The target was a YCII-related domain-containing protein.

Target sequence: MFVLELSYTAPLEAVDALLPDHVAWLDGLYEQGVFLASGRKEPREGGVILAVAGDRARIEEITAGDPFVRAGVCAYRVTEFVATKTAPGLERYRETLG

Starting antibody Fv, numbered sequentially along each chain (H: heavy, L: light; target residues carry no prefix): VH: EVQLVQSGPEVKKPGASIKVSCRASGYTSTNSFFTWVRQAPGQGLEWMGWILTGKGVFNSAQKFQGRVTMTTDTSTSTAYMEVRSLRSDDTAVYYCARYVVTSYPDGIKEYWGQGTLVTVSS VL: DIVMTQSPLSLPVTLGQPASISCRSSRGLSSGSGSTQLNWFQQRPGQSPRRLIHNISNRLSGVPDRFSGSGSRTDFTLKISRVEAEDVGVYYCMQDGYKYSTFGQGTKVEIK

In silico complex, binder last:
Amino acid sequence: MFVLELSYTAPLEAVDALLPDHVAWLDGLYEQGVFLASGRKEPREGGVILAVAGDRARIEEITAGDPFVRAGVCAYRVTEFVATKTAPGLERYRETLG
Amino acid sequence: EVQLVQSGPEVKKPGASIKVSCRASGYTSTNSFFTWVRQAPGQGLEWMGWILTGKGVFNSAQKFQGRVTMTTDTSTSTAYMEVRSLRSDDTAVYYCARYVVTSYPDGIKEYWGQGTLVTVSS
Amino acid sequence: DIVMTQSPLSLPVTLGQPASISCRSSRGLSSGSGSTQLNWFQQRPGQSPRRLIHNISNRLSGVPDRFSGSGSRTDFTLKISRVEAEDVGVYYCMQDGYKYSTFGQGTKVEIK
């Protein structure tokens, strides 16, 4: 499982102009079952995405396709973790240490 | 690899206008964030503004509002910056720059054009 | 506009020794604008500028780890742990935390 931390590297005016394109990209990855949850940071300096499918190489390829990344207005930090515990109802995302 | 190639040096008279071009190669995105910076001879860097191509969103430093226009031609991957009503204190090297992310945190690069010398003299 | 004040303006250094450049902003760089706040640039003699550091402390790709940035709010520092001959040039801080970005006046680093 991956935490995708997004940091803005451009003014919010530029980020906001691309926001519809970014949301369309998010929606595609939600439909594919890759993303589980995402949201805006507080304060508004970026966002966080929880990815539940793929390996590190695939996740890095996916982030390179983000309209924000392609335009040069953000940067991602990708953290991989093994989700050995989940809330009730989310057991299908639970992972085991190998 | 991304390269930014700017138009050649120009000499202008006060009151004329100049349009500096910045052509990107090795990249095809219709939405790209470009920054414009200038440097008067023997002086420091001065931020002029930015443009997000494809969306037509831009911002310029307050001192340039009303006489600077930033435009693009996506078919040629070229950004333009026009300065009207030139004065002698607009004599400077004008730079374009572009930010590229290939991976985080080590894959963040910024590319600069070679600079365009604009000389404004009577 | 936000004034960025660098110190010193001229910095003679000995090869292999550390160097430190200070940058002070006239306002805190804690705006909610989504920009990276504080950046450091290097301009070698006769070359285009390049960004070394974004968001106070993050090195760009290809920047040696002898360069480090730190600071908060109004006070920021660029450090070079061991100066090399290629580090000669002018260093600028730049804020992008407000609507209009501004550079510091620059610090000229020379080998003495």

All structures and binding changes here were computed, not measured, and reflect how favorably a prediction model viewed each mutant's interface.

The first mutant, H:F33V in CDR-H1, cut predicted affinity sharply. The phenylalanine had rested against A10, P11, A14 and V73, with a backbone hydrogen bond to A71. With valine the antibody could not be placed reliably, perhaps because so short a side chain left this nonpolar patch uncovered.

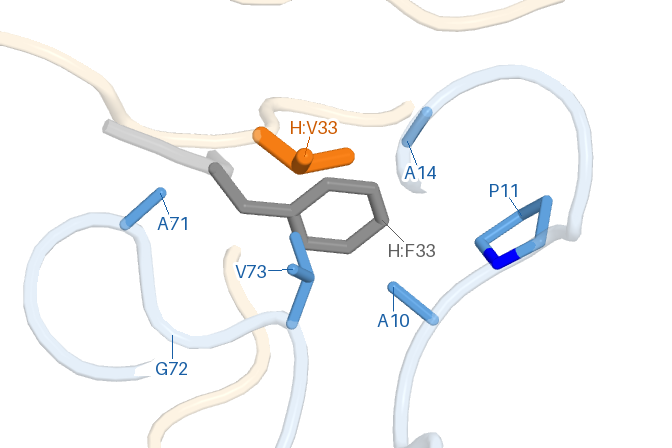
H:F33V beside A10, P11, A14, A71, G72 and V73, with the old side chain gray, the new one orange and target residues blue. These views use one predicted model apiece and draw its polar contacts as dashes; the text goes by what most predictions agree on, which may be fewer bonds.

With H:S29D/H:Y104Q, predicted affinity held about steady. In CDR-H1, aspartate turned a glancing contact with R70 into a salt bridge. In CDR-H3, glutamine gave up the tyrosine's contacts with A75, Y76 and R77 and only brushed E60. Gain and loss may have canceled, and the starting sequence remained the working design.

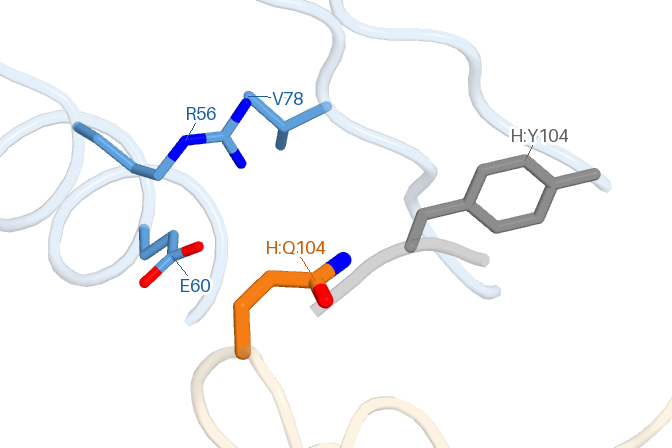
H:Y104Q near R56, E60 and V78, with the old binder laid onto the new pose.

Predicted affinity fell steeply for H:S29L/H:F33L/L:S35P, which gave no dependable complex. The swaps changed the side chain near R70, removed the ring from the A10/P11 patch and put proline in CDR-L1, where serine had grazed that same patch. No single swap could be blamed.

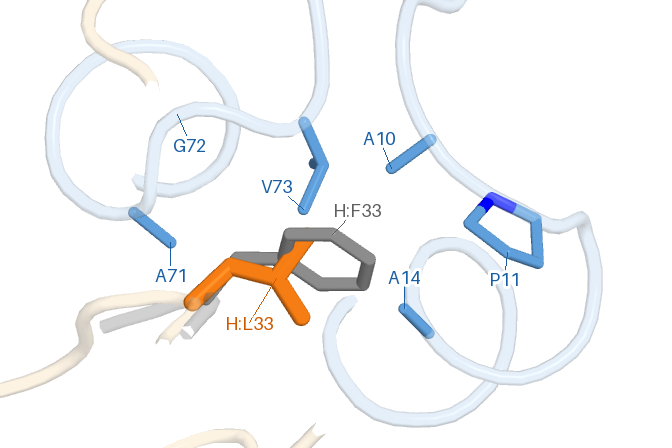
H:F33L with A10, P11, A14, A71, G72 and V73.

H:F33Y/H:K55I/L:S33L also brought a large fall in predicted affinity, leaving the binding mode uncertain. Tyrosine added a hydroxyl at a nonpolar site, and isoleucine could not reproduce the salt bridge from H:K55, in CDR-H2, to D21. Either could have hurt, as could the bulkier CDR-L1 residue near L12.

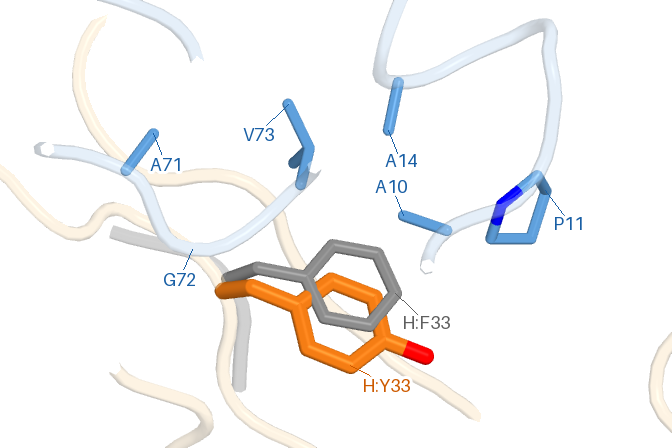
H:F33Y laid onto the earlier pose, beside A10, P11, A14, A71, G72 and V73.

H:P105I, in CDR-H3, raised predicted affinity and became the working design. Proline had made no lasting contact, and isoleucine only skimmed E60, but their neighbors shifted. H:S103 gained a hydrogen bond to E60, and H:Y104 traded A75 and R77 for I59 and E60. Removing proline's backbone constraint probably let the loop settle against that helix.

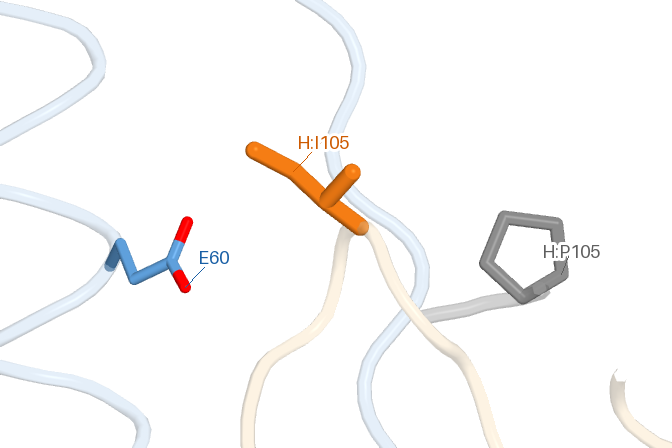
H:P105I near E60, with the old binder laid onto the new pose.

For H:I108N/L:S35V, predicted affinity dropped a long way, and no credible pose emerged. Asparagine replaced a nonpolar CDR-H3 contact with A75, while valine replaced a small polar residue lying lightly against Y8, A10 and P11. Lost hydrophobic contact and crowding were both plausible causes.

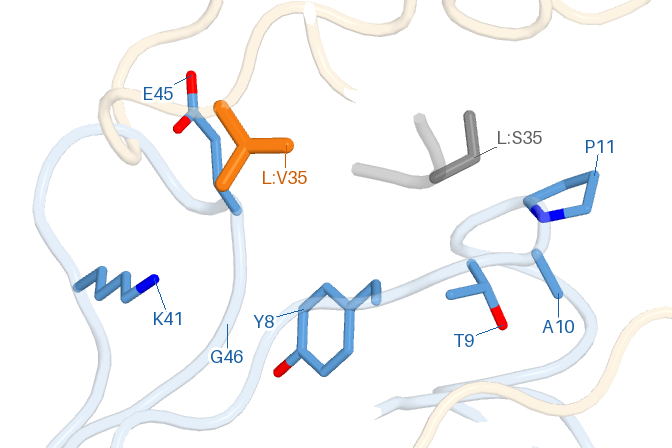
L:S35V laid onto the earlier pose, among Y8, T9, A10, P11, K41, E45 and G46.

L:Q37L left predicted affinity essentially unchanged and was not kept. This CDR-L1 glutamine had just reached E45, and leucine found no regular partner. The H:S103 hydrogen bond to E60 and the H:Y104 contact with I59 also disappeared, suggesting that neither was indispensable.

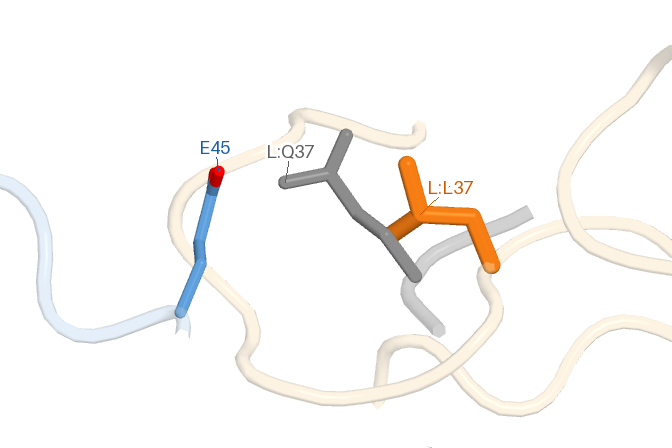
L:Q37L beside E45.

H:W50K/H:V101I/H:Y104F sent predicted affinity far down, with no trustworthy structure to inspect. In CDR-H2, the tryptophan had covered P11, E13 and A14, a surface that a slender, charged lysine would probably cover poorly. However, the two CDR-H3 swaps also added bulk near V69 and A75 and removed a hydroxyl from the ring lying against I59, E60, Y76 and V78.

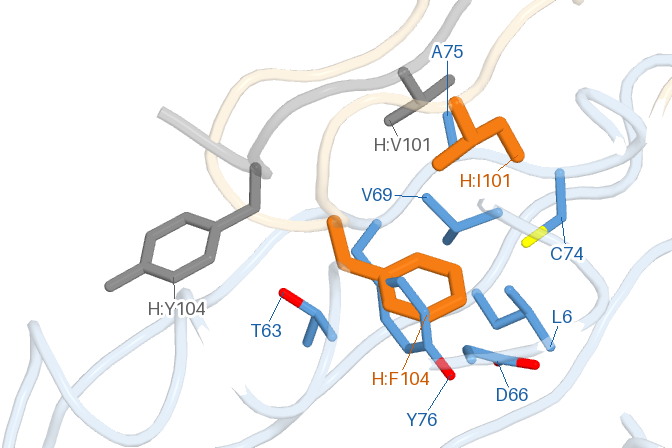
H:Y104F and H:V101I laid onto the earlier pose, with L6, T63, D66, V69, C74, A75 and Y76.

Predicted affinity hardly moved with L:S31L, so the working design stood. The CDR-L1 serine had grazed P43 and E45, and leucine grazed only E45. Elsewhere, H:S103 exchanged its hydrogen bond to E60 for a backbone one to Y76, and H:R98 lost its bond to the R70 backbone. CDR-H3 apparently had more than one comparable arrangement.

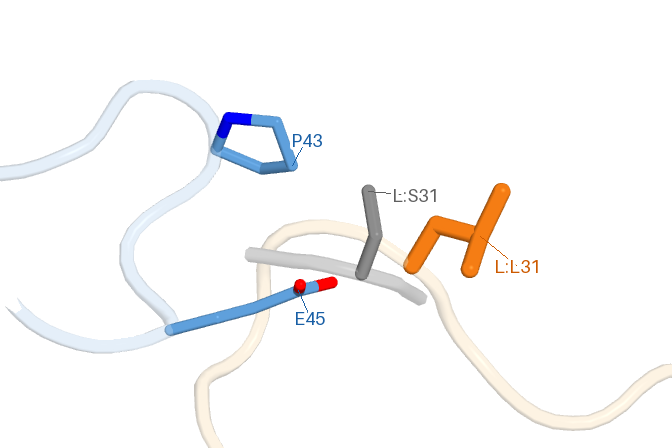
L:S31L near P43 and E45.

A steep fall in predicted affinity followed H:W50L/H:Y104F, and the antibody's position was unresolved. Leucine kept H:50 nonpolar but offered much less surface to P11, E13 and A14. Since H:104 had earlier tolerated glutamine, losing tryptophan seemed the likelier cause, although both H:50 swaps came with H:Y104F.

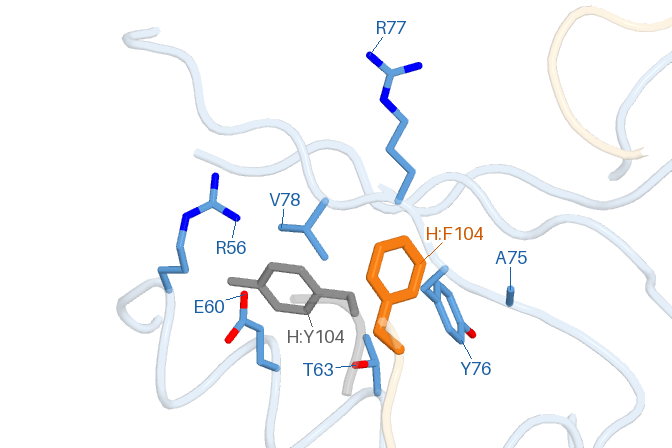
H:Y104F with R56, E60, T63, A75, Y76, R77 and V78.

H:L52T, in CDR-H2, lowered predicted affinity drastically by itself. Leucine had nestled against A14 and L18, on one face of a target helix, whereas the mutant gave no convincing complex. Threonine was probably too short and polar for that hydrophobic face.

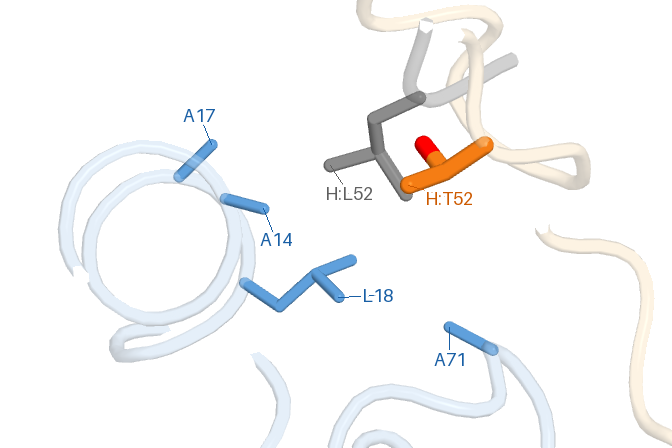
H:L52T beside A14, A17, L18 and A71.

Predicted affinity rose with H:Y99N/L:Y98S, which became the working design. In CDR-H3, asparagine kept the tyrosine's contact with G72 but let go of T9, which H:I108 picked up. H:S29 replaced H:R98 in hydrogen bonding to the R70 backbone. Neither residue at L:98, in CDR-L3, touched the target consistently. Shedding two large rings may have eased the fit, but their contributions could not be separated.

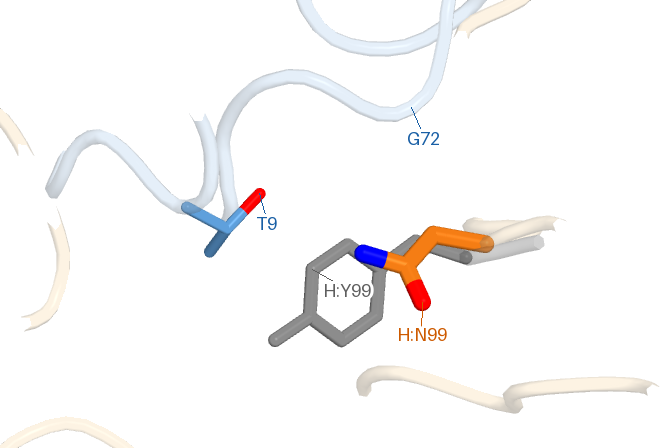
H:Y99N with T9 and G72.

H:F33M/H:Y104L/L:T36V reduced predicted affinity. Methionine kept most of the phenylalanine's contacts but lost A14, and leucine held E60 and Y76 without reaching I59 or V78. The CDR-L1 position stayed out of contact. H:W50 also left P11 and H:S103 left E60, and new CDR-H3 contacts with T63, G72 and A75 apparently did not compensate.

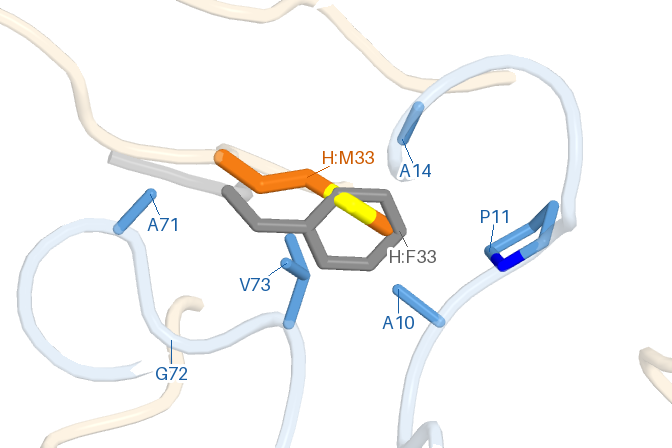
H:F33M among A10, P11, A14, A71, G72 and V73.

Under H:N31L/L:G34L, predicted affinity fell. In CDR-H1, leucine kept the asparagine's contact with L18 and added A71. In CDR-L1, replacing glycine ended faint contacts with L12, R44 and E45, while L:T36 gained a hydrogen bond to E45 and L:Q37 met Y8. The contacts did not explain the decline, though losing glycine might have strained the loop.

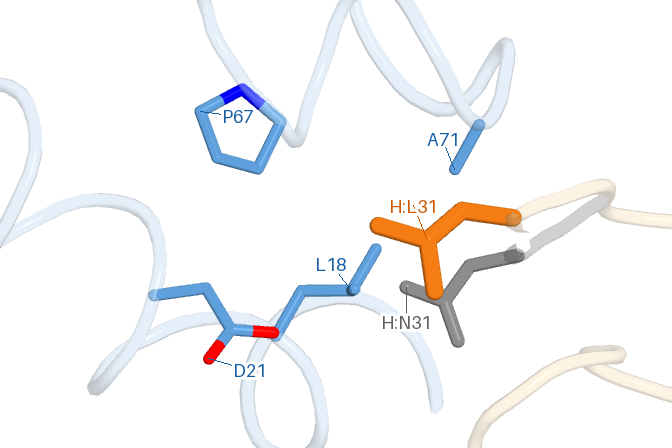
H:N31L near L18, D21, P67 and A71.

H:N99T/L:S33D produced a large drop in predicted affinity. Threonine only brushed A71 and G72, whereas asparagine and tyrosine had both sat firmly against G72, so branching near the backbone may have fitted badly. In CDR-L1, aspartate still skimmed L12 but lost the serine's light touch on R44, despite its complementary charge. These small changes hardly accounted for so large a fall.

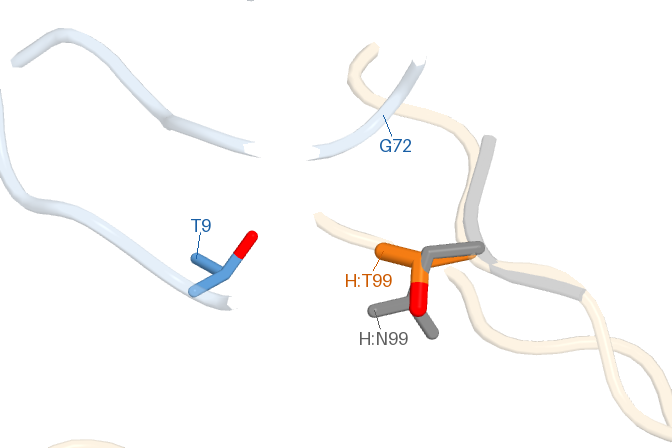
H:N99T beside T9 and G72.

With H:F33S/L:G34D, predicted affinity plunged and the pose became unreliable. Serine removed nearly all the nonpolar bulk facing A10, P11, A14 and V73, recalling the valine mutant. Aspartate also replaced a flexible glycine with a charge near R44 and E45, so the cause remained ambiguous.

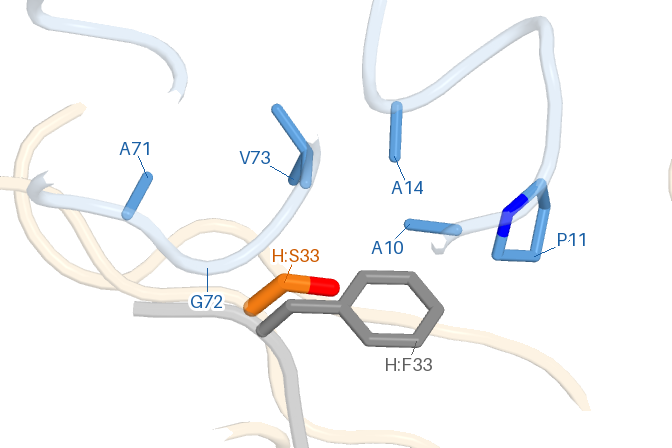
H:F33S with A10, P11, A14, A71, G72 and V73.

H:F33L/H:I108L/L:D96I lifted predicted affinity and was carried forward. H:L33 kept V73 and the backbone bond to A71 but released A10, P11 and A14. In CDR-L3, where aspartate had made no stable contact, L:I96 now covered A10 and P11. H:L108 lost A75 and only grazed T9. Meanwhile, H:N59 gained a hydrogen bond to E13, H:S29 and H:I105 closed in on R70 and E60 respectively, and H:Y104 left I59. The light chain had plausibly taken over part of the phenylalanine's job, which might explain why H:F33L fared differently here, although no swap was tested alone.

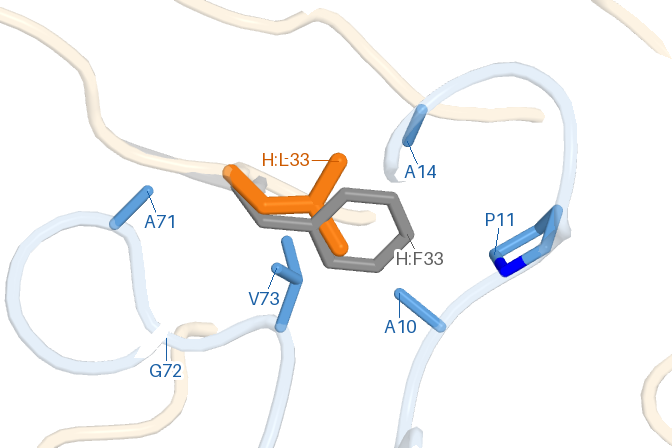
H:F33L beside A10, P11, A14, A71, G72 and V73.

H:S103V, in CDR-H3, made predicted affinity fall sharply. Serine had touched and hydrogen bonded to E60, whereas valine lay against A64. H:Y104 lost Y76 and H:I105 lost E60, though H:N99 gained a bond to the G72 backbone. Earlier mutants had lost the serine's hydrogen bond at little cost, so displacement of the loop by a branched, nonpolar residue seemed the fuller explanation.

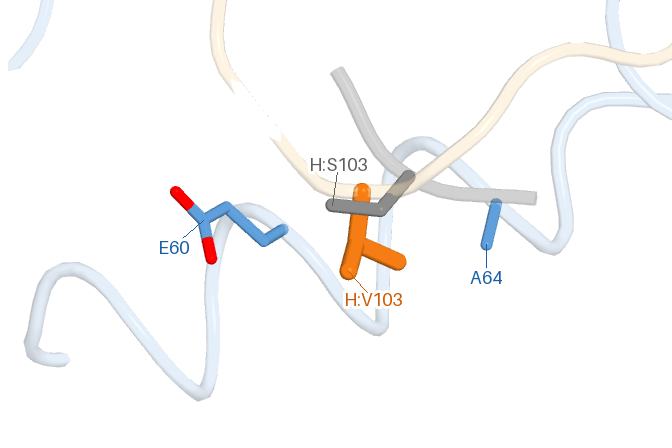
H:S103V with E60 and A64.

The best design therefore carried H:F33L/H:Y99N/H:P105I/H:I108L/L:D96I/L:Y98S. Its interface was modeled with confidence, and its predicted affinity stood far above that of the starting antibody.

Final sequence: VH: EVQLVQSGPEVKKPGASIKVSCRASGYTSTNSLFTWVRQAPGQGLEWMGWILTGKGVFNSAQKFQGRVTMTTDTSTSTAYMEVRSLRSDDTAVYYCARNVVTSYIDGLKEYWGQGTLVTVSS VL: DIVMTQSPLSLPVTLGQPASISCRSSRGLSSGSGSTQLNWFQQRPGQSPRRLIHNISNRLSGVPDRFSGSGSRTDFTLKISRVEAEDVGVYYCMQIGSKYSTFGQGTKVEIK

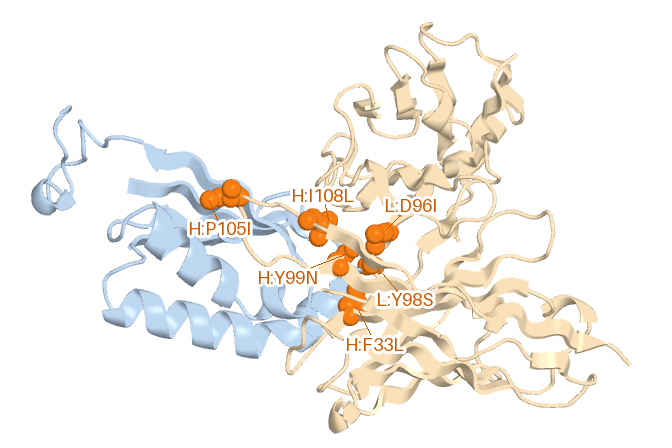
The final complex, with the target pale blue, the binder pale orange and side chains that differ from the start as orange spheres.

Overall, the predictions favored nonpolar cover for the target's A10, P11, A14, L18 and V73. That meant leucine at H:52, probably tryptophan at H:50, and either phenylalanine at H:33 or leucine there accompanied by L:I96 and H:L108. Around this patch, the favored design offered H:K55 to D21, H:N59 to E13 and H:S29 to the R70 backbone. The light chain added hydrogen bonds to the target backbone through L:S35, L:Q37, L:N55 and L:S98, though their individual worth in this pose was untested.

In CDR-H3, the predictions favored asparagine at H:99 against G72, serine at H:103 beside E60 and isoleucine rather than proline at H:105, with H:V101 against V69 and H:Y104 across E60, Y76 and V78. The clearest things to avoid were valine at H:33, threonine at H:52 and valine at H:103, each costly on its own. Evidence against replacing H:W50, H:N99 or L:G34 came only from combined swaps, and leucine at L:31 or L:37 brought no predicted gain.